Engineer: Which surface does this minibinder cover on its target, a cupin?

The target sequence is: MTTWPPPTRPRARTPERHAEGVPAMALTHTPAGAVFSARPLAAALGEARSYTLVRDPGLQIFRLVLQAGQSLHSHQVPERMVIQCIEGRFVFETMGRQLAMAPGDFCHIAAGEPHAVHAQEAASALVMLFAPTPTPTPTENPT

The starting binder is: MSKAEKFFKLAEKFMKENGIMILVINGEDEENLVFEFDVIRNGKMADLTAKRIGDEMVIFLEGKEIHREKLPQ

Co-folded model of the target and the binder:
């Protein structure tokens, strides 16, 4: 795995001919109300790494990038998860199944469900993590 | 290699040696040598920060320092 992080998401800068502006201090996540894209990385895929798009309380969205032969070993997250294949192909392993994912395919799993991802070819996916819905607190019967 | 690249590679080496897999990069400040990650360790996702403090790389997992070492000359 190349160890140098690629630029995460390009920020819009004016194309004016003036001195280079100072870059922001940290990676810019997409604020609410702003547009971001999950279009295929295409020619850039082979040099890309996974990067964050949204990281807010209760919501995380990131692009997962796997190079050929790369895997994420079985793990679990406390959030509910949706994964969509954007480009390439990978196997999403969960619930005792190995699910072939092709561009445009979605899968979702419950909070805490173990899963793994295996890419035989370079691929990217959009992953969305949602805080689990709180279990209603038992209360006295209101009516 | 830039200082940021060398620092990132040092952090990645530590993670590989300790069974920690990078899932996604959440933040970076190449000037101050701060990198924030979601990682997978022991089958669970966790927050990891690699940060230069003085002449050392310091690693925080879930906000707790777990490692520090001198940066190579």

Analyst: It covers the target strand around Tyr51 and Thr52, nearby Arg55, Gln60 and Phe62, and the stretch from Leu72 to Val77. All structures and binding outcomes here are computed predictions, not measurements.

Engineer: Judge the binder's Val24 to His variant: does binding drop?

Analyst: Yes, predicted binding drops sharply. Val24, on the binder's first strand, nestles against target Ser50, Tyr51, Thr52 and Phe62. With histidine, the binder cannot be placed reliably. This partly aromatic site probably suits a small nonpolar side chain.

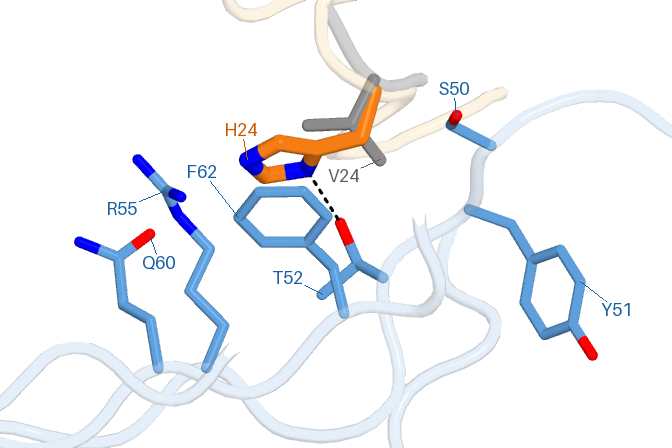
Val24 to His near target Ser50, Tyr51, Thr52 and Phe62, with the old side chain gray, the new one orange and target residues blue. The close-ups each come from a single predicted structure, whose polar contacts are dashed; the text counts only contacts that most of the models share.

Engineer: Which way does Lys44 to Asn shift affinity?

Analyst: Downward, in the prediction. Lys44, on the third strand, only grazes target His75 and Gln76, and asparagine makes no lasting contact. Such faint contacts hardly explain the loss.

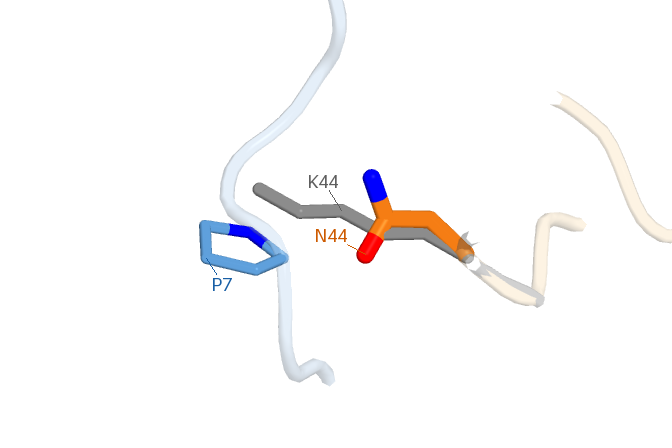
Lys44 to Asn with target Pro7, the old binder overlaid on the new pose.

Engineer: Would I regret ordering Lys16 to Glu, Asn26 to Arg, Gly27 to Ala and Lys44 to Gly together?

Analyst: Probably; predicted binding gets worse. Asn26 hydrogen-bonds to target His29 and Thr52, whereas arginine loses both bonds and brings positive charge beside target Arg55. The other three positions make little or no contact. The binder shifts, losing a backbone bond to target Thr52. Repulsion is plausible, but no substitution is isolated.

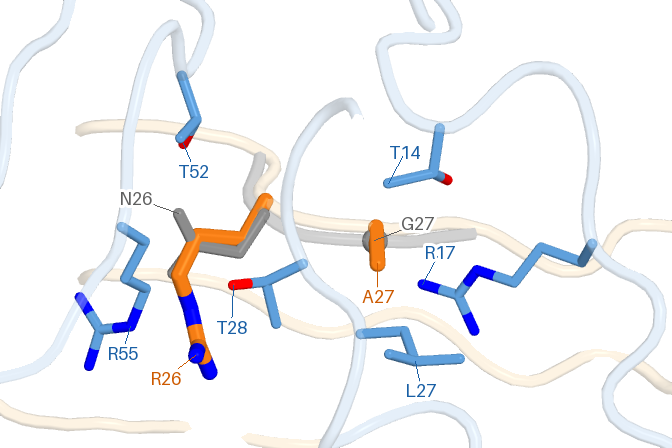
Asn26 to Arg and Gly27 to Ala near target Leu27, Thr52 and Arg55, with the old binder overlaid.

Engineer: Is binding preserved with Glu12 to Lys?

Analyst: No, it's predicted to fall. Glu12, on the helix, lightly touches target Arg49, while lysine has no stable partner. Binder Phe8 also loses that arginine, and Ile25 loses a backbone bond to target Thr52. A positive charge may be unwelcome near the arginine.

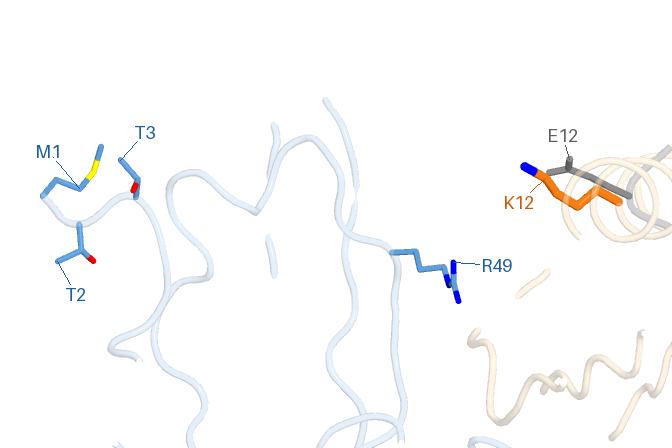
Glu12 to Lys with target Met1, Thr2 and Arg49.

Engineer: Judge Met21 to Gln: does binding drop?

Analyst: No, modelled binding climbs. Glutamine keeps this first-strand position's packing against target Leu72 and His73, and adds hydrogen bonds to the backbone of target Ser71 and His73. Its amide probably anchors it as methionine cannot. This becomes the current lead.

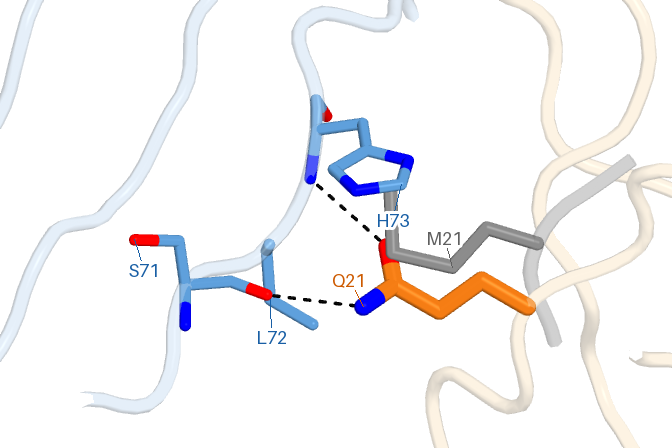
Met21 to Gln with target Ser71, Leu72 and His73.

Engineer: Predict how Asp38 to Asn shifts affinity.

Analyst: Upward; computed affinity rises. This second-strand residue keeps its hydrogen bond to target Gln60 but gives up a salt bridge with target Arg55, so the contacts offer no clear explanation. A neutral amide may cost less to remove from water. Asn38 joins Gln21 in the current lead.

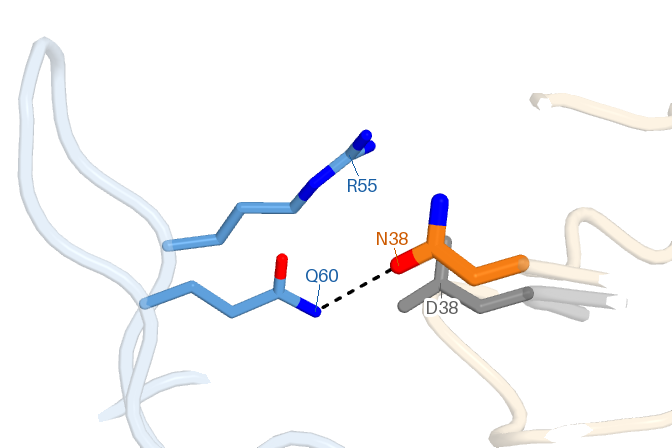
Asp38 to Asn with target Arg55 and Gln60.

Engineer: Would I regret combining Gln21 to Leu, Asn26 to Glu, Glu30 to Arg and Val34 to Leu?

Analyst: Probably; predicted binding gets far worse. Glu26 gains a salt bridge with target Arg55, but Leu21 cannot make glutamine's hydrogen bonds, Leu34 loses target Met25, and Arg30 stays peripheral. The binder moves, breaking Ile25's backbone bonds to target Ser50 and Thr52. That lost strand pairing may matter most, though no single substitution can be blamed.

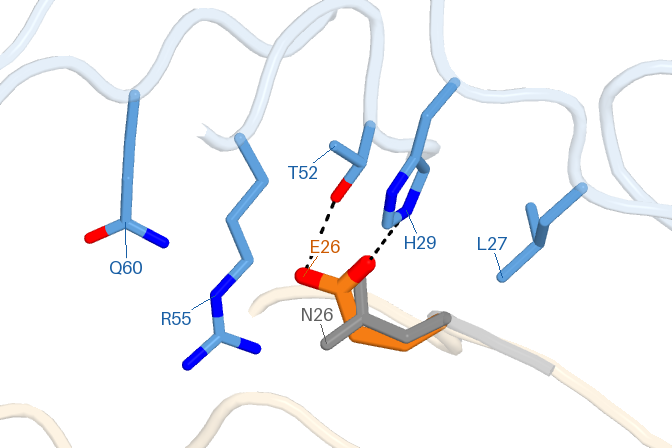
Asn26 to Glu near target His29, Thr52 and Arg55, with the old binder overlaid.

Engineer: Does binding survive Glu5 to Asp?

Analyst: Yes, it's essentially preserved in the prediction. The shorter side chain leaves target Trp4 and just brushes target Arg13. Binder Phe8 loses the tryptophan too, suggesting that these helix contacts are dispensable. The current lead keeps Glu5.

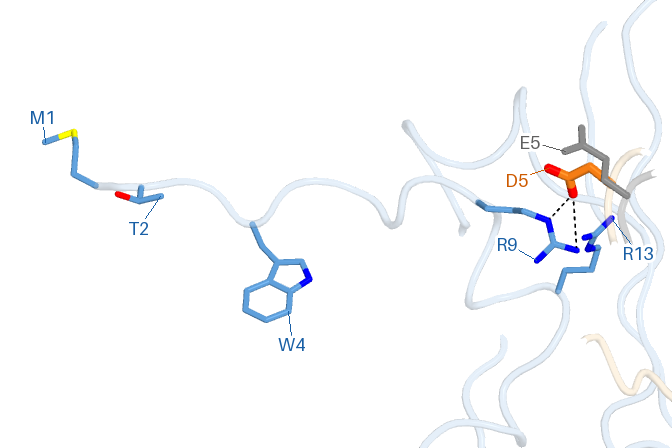
Glu5 to Asp with target Trp4 and Arg13.

Engineer: Does binding drop with Asn38 to His?

Analyst: Yes, it's expected to drop. Histidine retains the hydrogen bond to target Gln60 and adds packing there, but binder Gln21 stops resting against target His73. The bulkier ring may disturb the fit elsewhere.

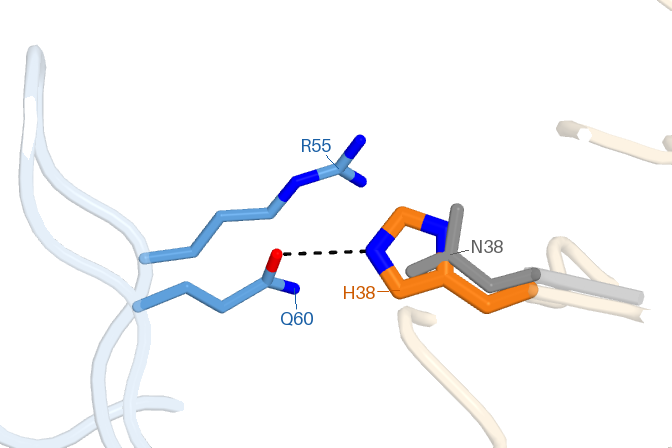
Asn38 to His with target Arg55 and Gln60.

Engineer: Which direction does Gln21 to Pro take affinity?

Analyst: Steeply downward, by prediction. Proline still touches target His73 but loses both hydrogen bonds and the contact with target Leu72. It also tends to distort strands, which may add to the damage.

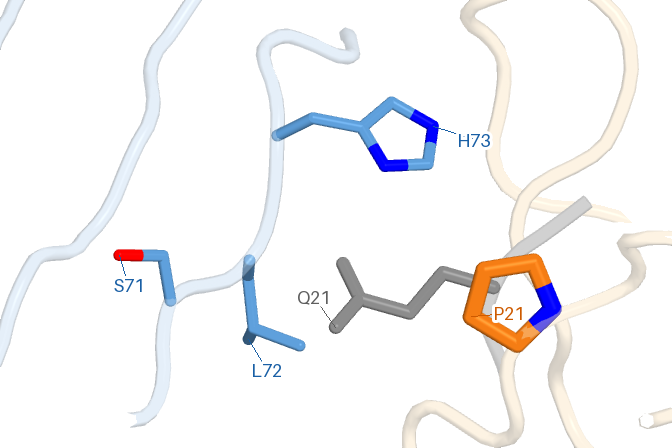
Gln21 to Pro with target Ser71, Leu72 and His73.

Engineer: Is Val34 to Gly something I'd regret ordering?

Analyst: Not really; modelled binding is about unchanged. Valine, on the second strand, leans on target Met25, which glycine scarcely reaches. That packing seems to contribute little. The current lead keeps valine.

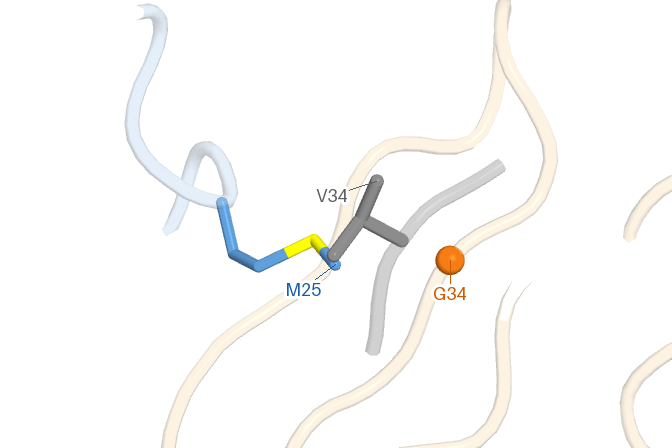
Val34 to Gly with target Met25.

Engineer: Is binding preserved with Phe8 to Leu, Leu23 to Ala, Ile25 to Glu and Asn32 to Glu?

Analyst: No, predicted binding is reduced. Position 8 loses its packing with target Trp4 and Arg49, position 23 with target Phe62 and Leu72, and position 25 with target Arg49 and Tyr51. Position 32 has little contact to lose. The binder shifts, and its backbone pairing with target Ser50 goes. Reduced nonpolar packing is a likely cause, but the effects cannot be separated.

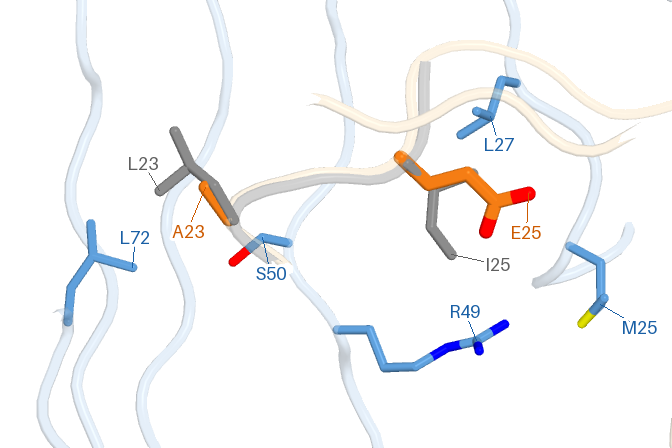
Ile25 to Glu and Leu23 to Ala near target Arg49, Ser50 and Leu72, with the old binder overlaid.

Engineer: Judge Asp47 to Ala: does binding fall?

Analyst: No, computed binding holds steady. Alanine removes the third strand's salt bridge to target Arg55 and puts nothing in its place, so that pair appears optional. The substitution isn't carried forward.

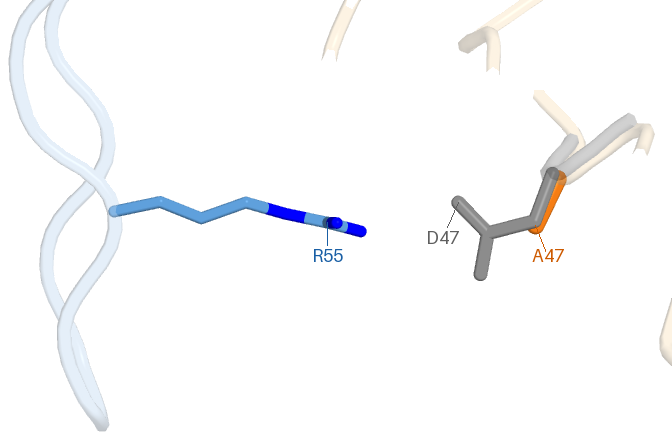
Asp47 to Ala with target Arg55.

Engineer: Predict the shift from Phe14 to Tyr, Asn26 to Asp, Asp29 to Asn and Asp47 to Ser together.

Analyst: Upward; affinity is expected to rise. Asp26 keeps the hydrogen bonds to target His29, Thr52 and Gln60 and adds a salt bridge to target Arg55, which also gains a hydrogen bond from binder Asn38. Ser47 loses its predecessor's bridge, Asn29 lets go of target Ala24 and Met25, and position 14 stays off the interface. Aspartate plausibly adds charge without changing the fit, though the gain belongs to the group. All four enter the current lead.

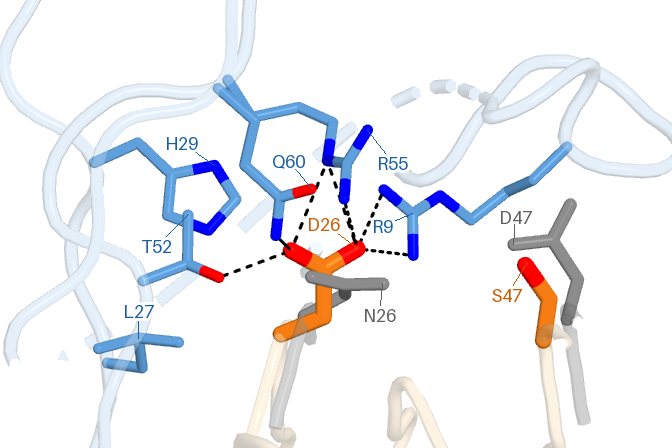
Asn26 to Asp and Asp47 to Ser with target His29, Thr52, Arg55 and Gln60.

Engineer: Would I regret Val24 to Tyr?

Analyst: Probably; modelled binding is much worse. Tyrosine keeps valine's partners and even hydrogen-bonds to target Gln60, but binder Asn38 loses its bonds to target Arg55 and Gln60. As with histidine, the ring is probably too large for this site.

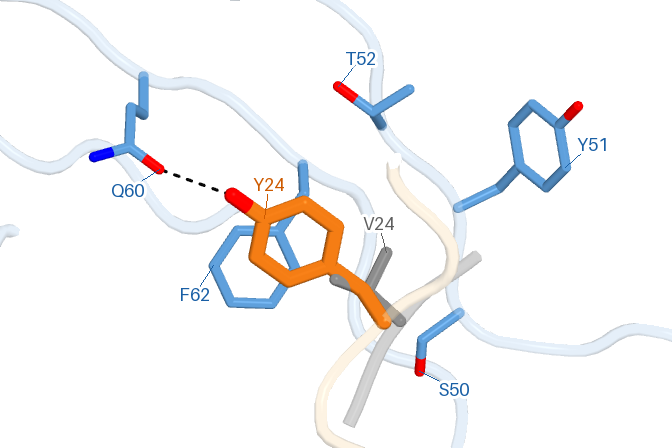
Val24 to Tyr with target Tyr51, Gln60 and Phe62.

Engineer: Is binding preserved with Gly27 to Tyr?

Analyst: No, it's predicted to weaken. This first-strand glycine skims target Leu27, and tyrosine merely skims target Met25 instead. The contacts don't explain the decline, though the backbone may need glycine's flexibility.

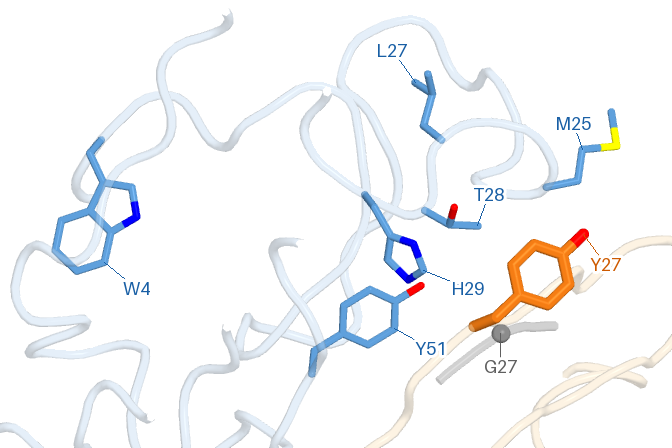
Gly27 to Tyr with target Met25, Leu27 and His29.

Engineer: Does binding drop with Ile25 to Val?

Analyst: Yes, predicted binding drops. Both backbone bonds to target Ser50 and Thr52 survive, but packing against target Arg49 and Tyr51 disappears. Isoleucine's extra carbon apparently provides the reach.

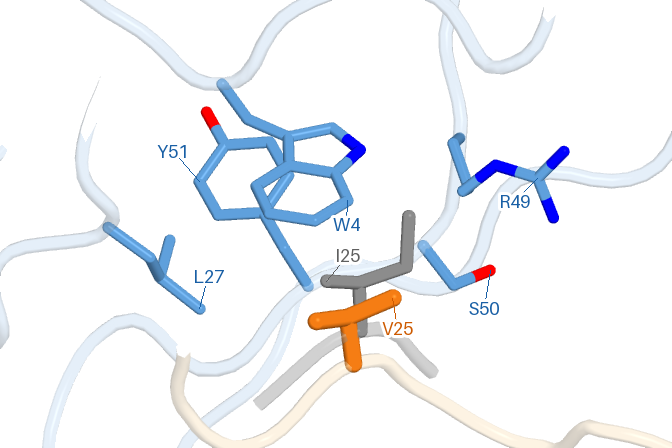
Ile25 to Val with target Arg49, Ser50 and Tyr51.

Engineer: Which design comes out best overall?

Analyst: The one carrying Phe14 to Tyr, Met21 to Gln, Asn26 to Asp, Asp29 to Asn, Asp38 to Asn and Asp47 to Ser. It is predicted to bind far better than the start, with a confidently modelled interface.

Its sequence is: MSKAEKFFKLAEKYMKENGIQILVIDGENEENLVFEFNVIRNGKMASLTAKRIGDEMVIFLEGKEIHREKLPQ

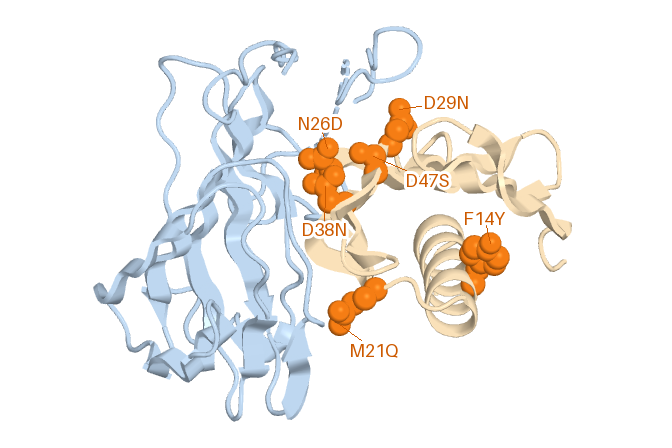
The final complex, with the target pale blue, the binder pale orange and side chains that differ from the start as orange spheres.

Engineer: What does this target want from a binder?

Analyst: The predictions favor a binder strand paired with target Ser50 and Thr52, carrying compact valine at 24, isoleucine at 25 and glycine at 27, with Leu23 against target Phe62 and Leu72. They favor polar anchors on either side: glutamine at 21 for the backbone of target Ser71 and His73, and a small amide at 38, probably with a short acid at 26, for target Arg55 and Gln60. Binder Gly43 and Met45 add backbone bonds to target Gln76, and Glu12 pairs with target Arg49.

Binder positions 5, 34 and 47 appear tolerant. The predictions disfavor rings at 24, 27 or 38, proline at 21, asparagine at 44, and positive charge at 12 and possibly 26. An added contact seems a poor trade if the design loses its strand pairing or polar anchors.